# Editing a nanobody against a bacterial SnoaL-like domain-containing protein

A histidine sits in a loop of this bacterial SnoaL-like domain-containing protein, offering a ring that can both stack and form hydrogen bonds. Beside it lies a largely nonpolar helix, with acidic residues elsewhere around the site.

Target sequence: MALDPQAIERMSADYTEAWNSGDPAKVASFYAPDAGIVINKGDPHMGTAAMQAMVAGFYAAVPDLELTCDGVLVAGDHAVFQWTFTGHDTETKNPLRVSGWEEWDLGPDLKVKASRGWFDAEDYARQIAGE

Starting nanobody sequence: EVQLVESGGGLVQPGRSLTLSCAASGFDFSAFPMGWYRQAPGKQRELVALIDYESTKYADSVKGRFTISRDNAKNSIYLQMNSLRPEDTALYYCAKALVYFDDPYSTKYLYWGQGTQVTVSS

All structures and outcomes here were computed, and none was tested in the laboratory. Residues are numbered sequentially along each chain, without an antibody numbering scheme. Every edit was made to the binder, whose recognition loops are CDR1, CDR2 and CDR3, and each step was built on and compared with the best design so far.

## Step 1: F27→P, F101→L and Y109→N

Together, F27→P, F101→L and Y109→N likely left predicted complex formation about the same. In CDR1, proline settled against target E91, which F27 had only grazed. In CDR3, L101 nestled against the target's nonpolar I39, M54 and F58, where F101 had made only faint contacts.

N109 traded the tyrosine's packing against target E122 and A125 for a hydrogen bond to E122, and binder Y111 lost its hydrogen bond to target E91. Gains and losses may have cancelled. The starting design was kept.

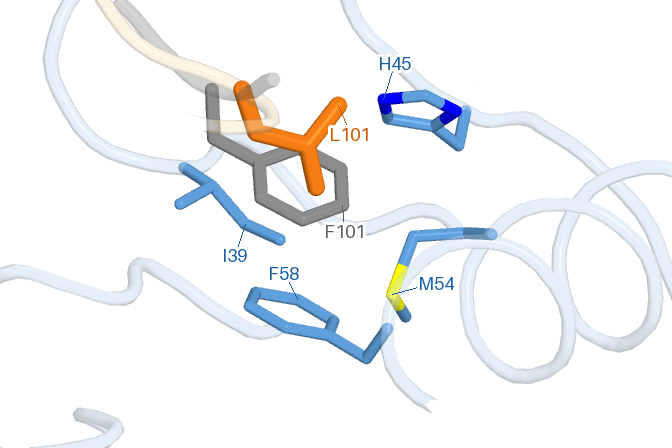
F101→L, with the old side chain in gray, the new one in orange, and target I39, H45, M54 and F58 in blue. Only one of the repeated predictions is pictured each time, with dashes for its possible hydrogen bonds; the description keeps to bonds found in a majority of the models.

## Step 2: F101→G, D102→F and Y111→K

Basically, the CDR3 edits F101→G, D102→F and Y111→K pushed predicted binding upward. G101 made a backbone hydrogen bond to target N40. Glycine has no side chain and allows unusual backbone angles, which may have let the loop approach more closely.

F102, like the aspartate before it, only brushed target A121, while K111 gave up the tyrosine's hydrogen bond to target E91. No edit was tested alone, so the credit belonged to the group. All three were carried forward.

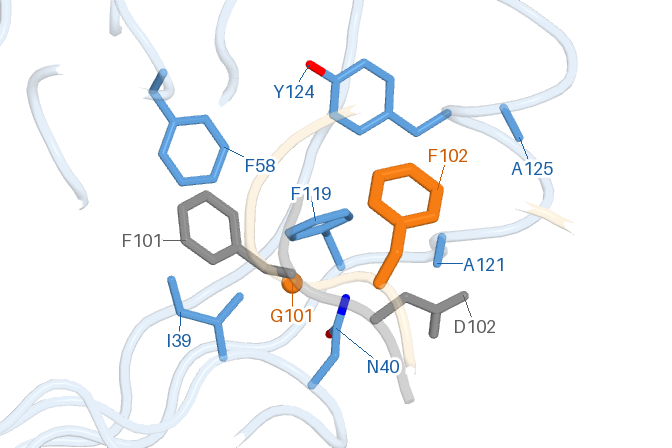
F101→G and D102→F among target residues including N40, F119, A121 and Y124.

## Step 3: L98→P, F102→S and S106→N

According to the structural model, L98→P, F102→S and S106→N in CDR3 left binding essentially unaffected. P98 rested on target I128, which leucine had scarcely reached. S102 stayed marginal at target A121, and N106 came just within reach of target E122.

Nearby contacts shifted. Binder K108 gained a salt bridge to target E131, and binder Y109 moved from target E122 to A129 and E131. Meanwhile, the salt bridge from binder K57 to target D43 broke. This looked like an even exchange, and the edits were not retained.

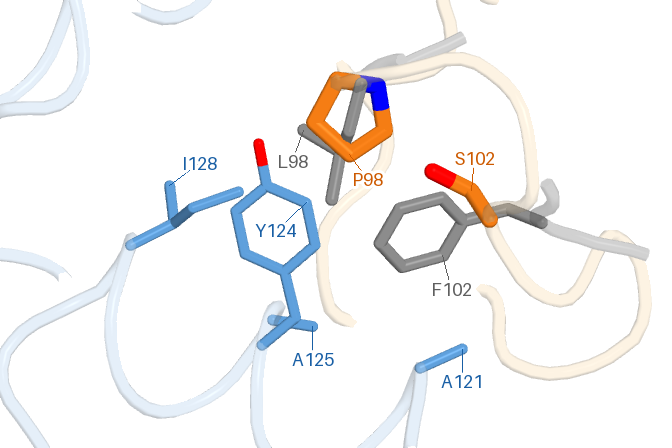
L98→P and F102→S beside target A121, Y124, A125 and I128.

## Step 4: Y53→H and K108→R

Modelled engagement of the target by the Y53→H, K108→R variant waned. In CDR2, Y53 had lain across target A49, A50 and A53, whereas histidine reached only A53. Alanines make a low, nonpolar surface on a helix, well suited to a broad aromatic ring.

In CDR3, arginine preserved the lysine's salt bridge with target E122, leaving the reduced helix coverage as the likelier cause. Both edits were dropped.

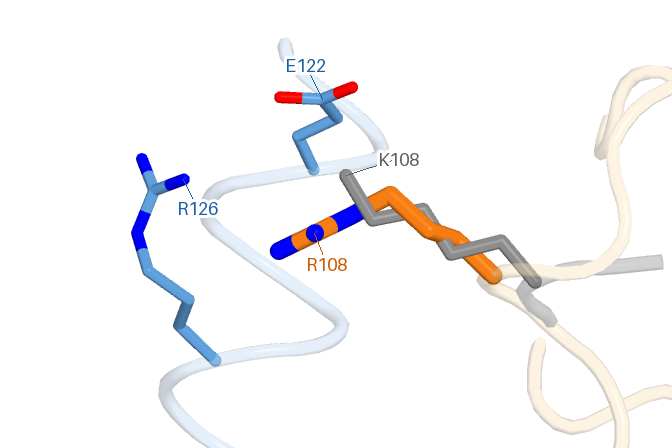
K108→R with target E122 and R126.

## Step 5: D52→S and Y100→G

Once D52→S and Y100→G were made, the predicted interaction was severely undermined. The binder could no longer be placed reliably, so only the earlier contacts offered clues.

D52 in CDR2 had merely skimmed target H45, but Y100 in CDR3 had pressed against target H45, M54, G57 and F58. Removing that ring plausibly emptied the middle of the interface, although the serine may have contributed. Neither edit was kept.

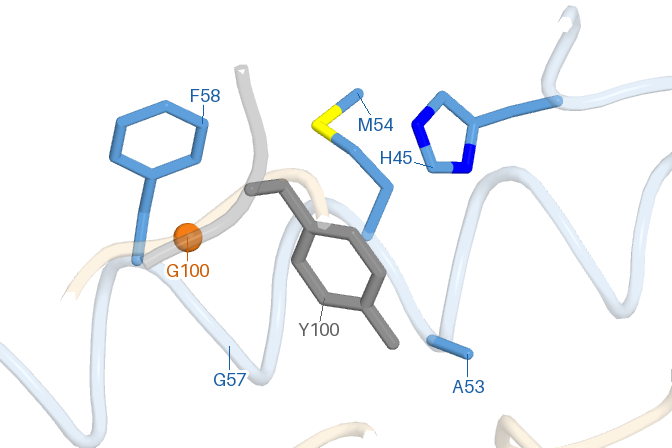
Y100→G with target H45, A53, M54, G57 and F58.

## Step 6: K57→V, L98→I and G101→F

K57→V, L98→I and G101→F likely disfavored complex formation in the model. In CDR2, valine still touched target D43 but could not replace the lysine's salt bridge. I98 remained at the fringe of target I128.

F101 lay against target I39, H45, M54, F58 and F119, but the backbone hydrogen bond to target N40 disappeared. Added nonpolar contact apparently did not repay the lost polar interactions. The step 2 design remained the best so far.

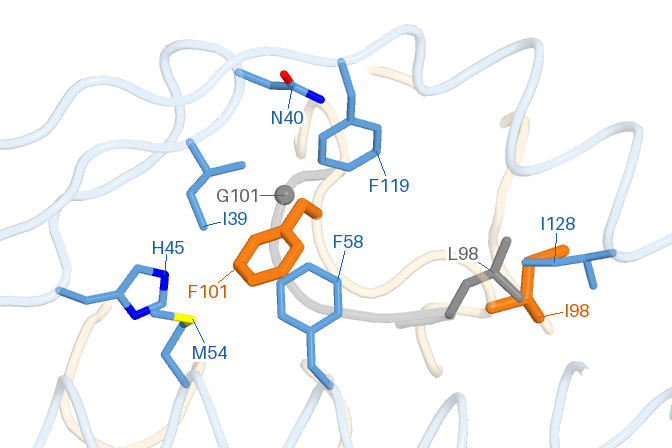
G101→F and L98→I with target I39, N40, H45, M54, F58, F119 and I128.

## Step 7: Y53→H, L98→I and Y100→E

Basically, Y53→H, L98→I and Y100→E pushed computed binding downward. H53 again reached only target A53. E100 formed a hydrogen bond to target H45 and still met M54 and F58, but lost G57. Placing a carboxylate against nonpolar side chains probably carried a cost for shedding its water.

New packing by I98 on target I128, and by binder K57 on target D43, did not make up the difference. The edits were discarded.

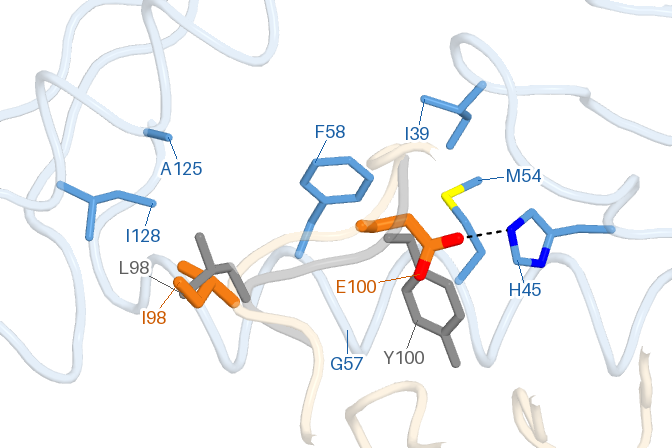
Y100→E and L98→I near target residues including H45, M54, F58 and I128.

## Step 8: Y53→G and Y100→I

With Y53→G and Y100→I, predicted engagement of the target weakened. G53 made no lasting contact with the target's alanine patch. I100 held on to target G57 and F58 but let go of H45 and M54.

Nonpolar character alone may not have replaced the reach of a tyrosine, though the two losses could not be separated. Both tyrosines stayed in the best design so far.

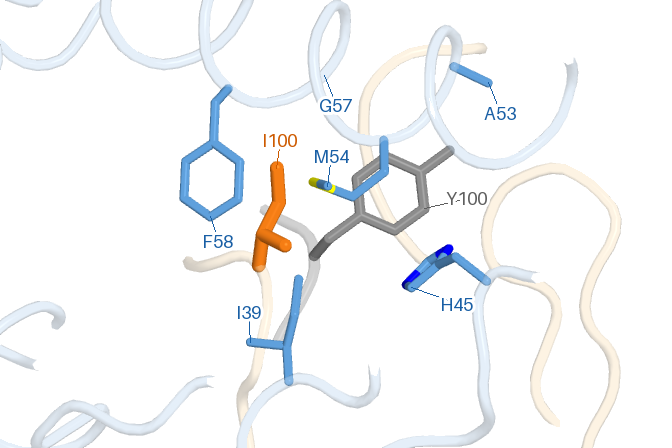
Y100→I alongside target I39, H45, A53, M54, G57 and F58.

## Step 9: L98→F, G101→F and D103→Q

Once L98→F, G101→F and D103→Q were made in CDR3, the modelled interaction was undermined. F98 gained packing against target I128, and position 103 had no stable contact before or after.

F101 leaned on target I39, again at the expense of the backbone bond to target N40. The echo of step 6 suggested that this bond, or the loop shape behind it, mattered more than added bulk. The edits were set aside.

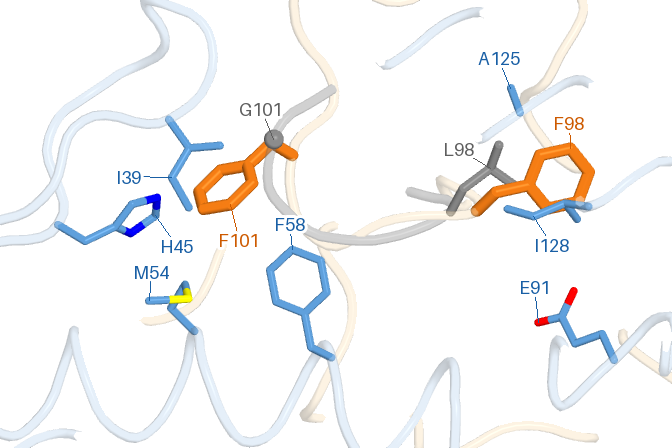
G101→F and L98→F with target residues including I39, M54, F58 and I128.

## Step 10: F32→L, D52→S and V99→Y

F32→L, D52→S and V99→Y were predicted to disfavor complex formation. In CDR1, F32 had covered target A60 and A61, and leucine failed to maintain that contact. S52 lost the aspartate's light touch on target H45.

In CDR3, Y99 kept the valine's contact with target Y124 and added A121. Uncovering the alanines may have outweighed that gain, or tyrosine may have fitted the loop poorly. None of these edits went forward.

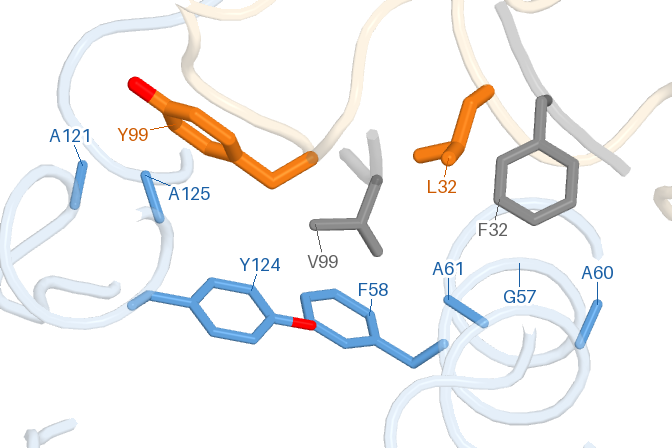
V99→Y and F32→L near target residues including A60, A61, A121 and Y124.

## Step 11: Y53→V, V99→L and Y109→K

According to the structural model, Y53→V, V99→L and Y109→K sharply decreased binding. No dependable arrangement of the complex emerged, so the new contacts were unknown.

Previously, Y53 had covered target A49, A50 and A53, V99 had met target Y124, and Y109 had rested on target E122 and A125. Disturbing both helical patches together may have been too much. The best design so far was unchanged.

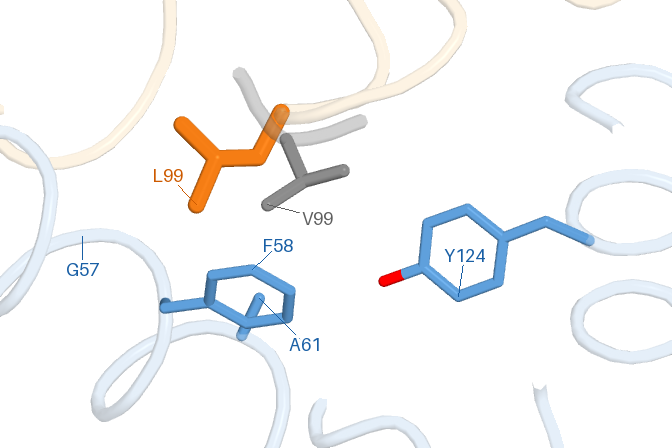
V99→L with target G57, F58, A61 and Y124.

## Step 12: Y53→I, V99→T and G101→V

Basically, Y53→I, V99→T and G101→V pushed expected binding downward. The binder's placement was again uncertain, so new contacts could not explain the result.

Chemically, isoleucine removed the ring facing the target's alanines, threonine added polarity where valine had met target Y124, and V101 restricted the backbone that had bonded to target N40. Any of these could have hurt, and all were dropped.

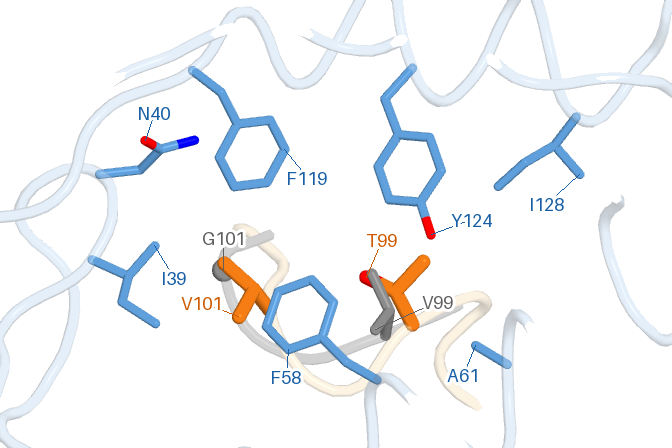
G101→V and V99→T among target residues including I39, N40, F58 and Y124.

## Step 13: A31→V, D52→E and L98→P

Predicted engagement of the target by the A31→V, D52→E, L98→P variant intensified. Each edit turned a glancing contact into packing. V31 in CDR1 fitted against target A56 and G57, E52 in CDR2 lay against target H45, and P98 in CDR3 met target I128.

Valine's extra methyl groups and glutamate's longer chain probably closed small gaps. Proline may have steadied the loop, though it had also appeared in the neutral step 3. All three edits entered the best design so far.

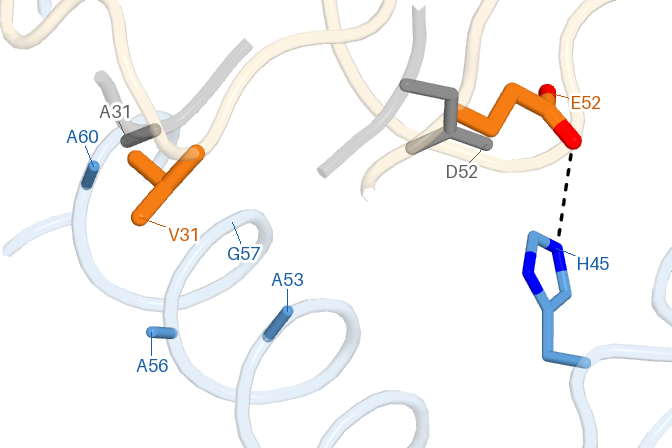
A31→V and D52→E with target H45, A53, A56, G57 and A60.

## Step 14: V31→L, E52→G and Y100→F

Once V31→L, E52→G and Y100→F were made, the computed interaction was greatly weakened, and no trustworthy bound structure remained.

Leucine may have been too long for valine's place against target A56 and G57. Glycine removed the side chain that met target H45. Phenylalanine lacked only the hydroxyl of Y100, which had lain against target H45, A53, M54, G57 and F58, but this combined change could not show that the hydroxyl was essential. The step 13 design was retained.

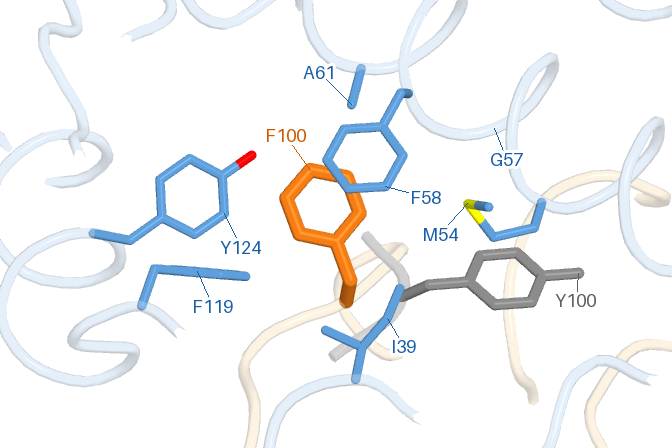
Y100→F beside target residues including I39, M54, G57 and F58.

## Step 15: S106→N and K111→Y

The CDR3 edits S106→N and K111→Y likely favored complex formation in the model. N106 kept the hydrogen bond that serine was by then making to target E122. The restored Y111 lay against target E91, which K111 had hardly reached, although binder K96 lost its salt bridge to E91.

The contacts did not fully explain the gain, since Y111 had been removed in the favorable step 2 and N106 had featured in the neutral step 3. Both edits were kept.

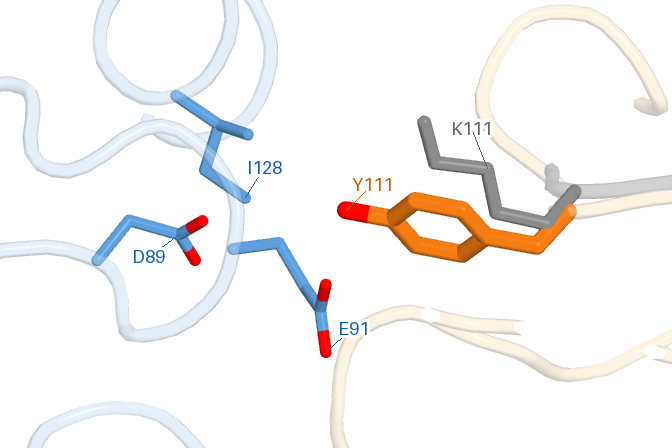
K111→Y with target D89, E91 and I128.

## The resulting design

The step 15 design was the best overall, with a confidently modelled interface and far better predicted binding than the start. It carried A31→V, D52→E, L98→P, F101→G, D102→F and S106→N.

Final sequence: EVQLVESGGGLVQPGRSLTLSCAASGFDFSVFPMGWYRQAPGKQRELVALIEYESTKYADSVKGRFTISRDNAKNSIYLQMNSLRPEDTALYYCAKAPVYGFDPYNTKYLYWGQGTQVTVSS

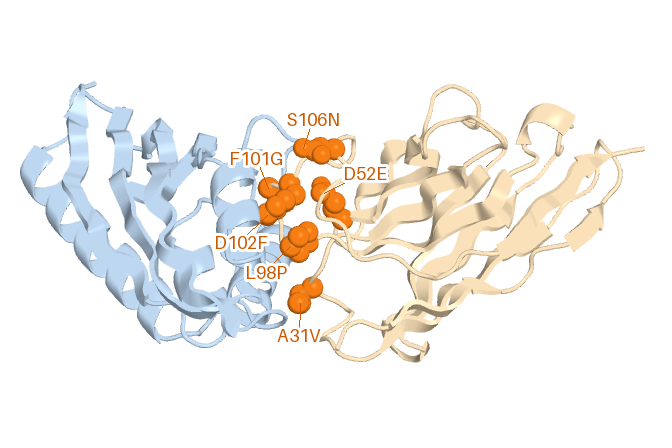
The final complex, with the target in pale blue, the binder in pale orange, and side chains that differ from the start as orange spheres.

## What this target wants from a binder

Because edits came in groups, preferences at single positions remained inferences. The predictions favored aromatic rings along the target's nonpolar helix: binder Y53 over A49, A50 and A53, binder F32 over A60 and A61, and binder Y100 against M54, F58 and the neighboring H45. Beside these, they favored a compact valine at binder position 31, glutamate at 52 to reach target H45, and glycine at 101 for the backbone bond to target N40.

Toward the target's other helical patch, from E122 to I128, the favored binder presented nonpolar or aromatic V99, P98, F102 and Y109. It met the target's acidic residues with a salt bridge from K57 to D43, a hydrogen bond from N106 to E122, and the ring of Y111 on E91.

The predictions disfavored combinations that replaced the binder's aromatic residues at 32, 53 or 100, shortened 52 to serine or glycine, altered V99, removed the charge at 57, or put a bulky side chain back at 101. They favored keeping those anchors while closing small gaps around them.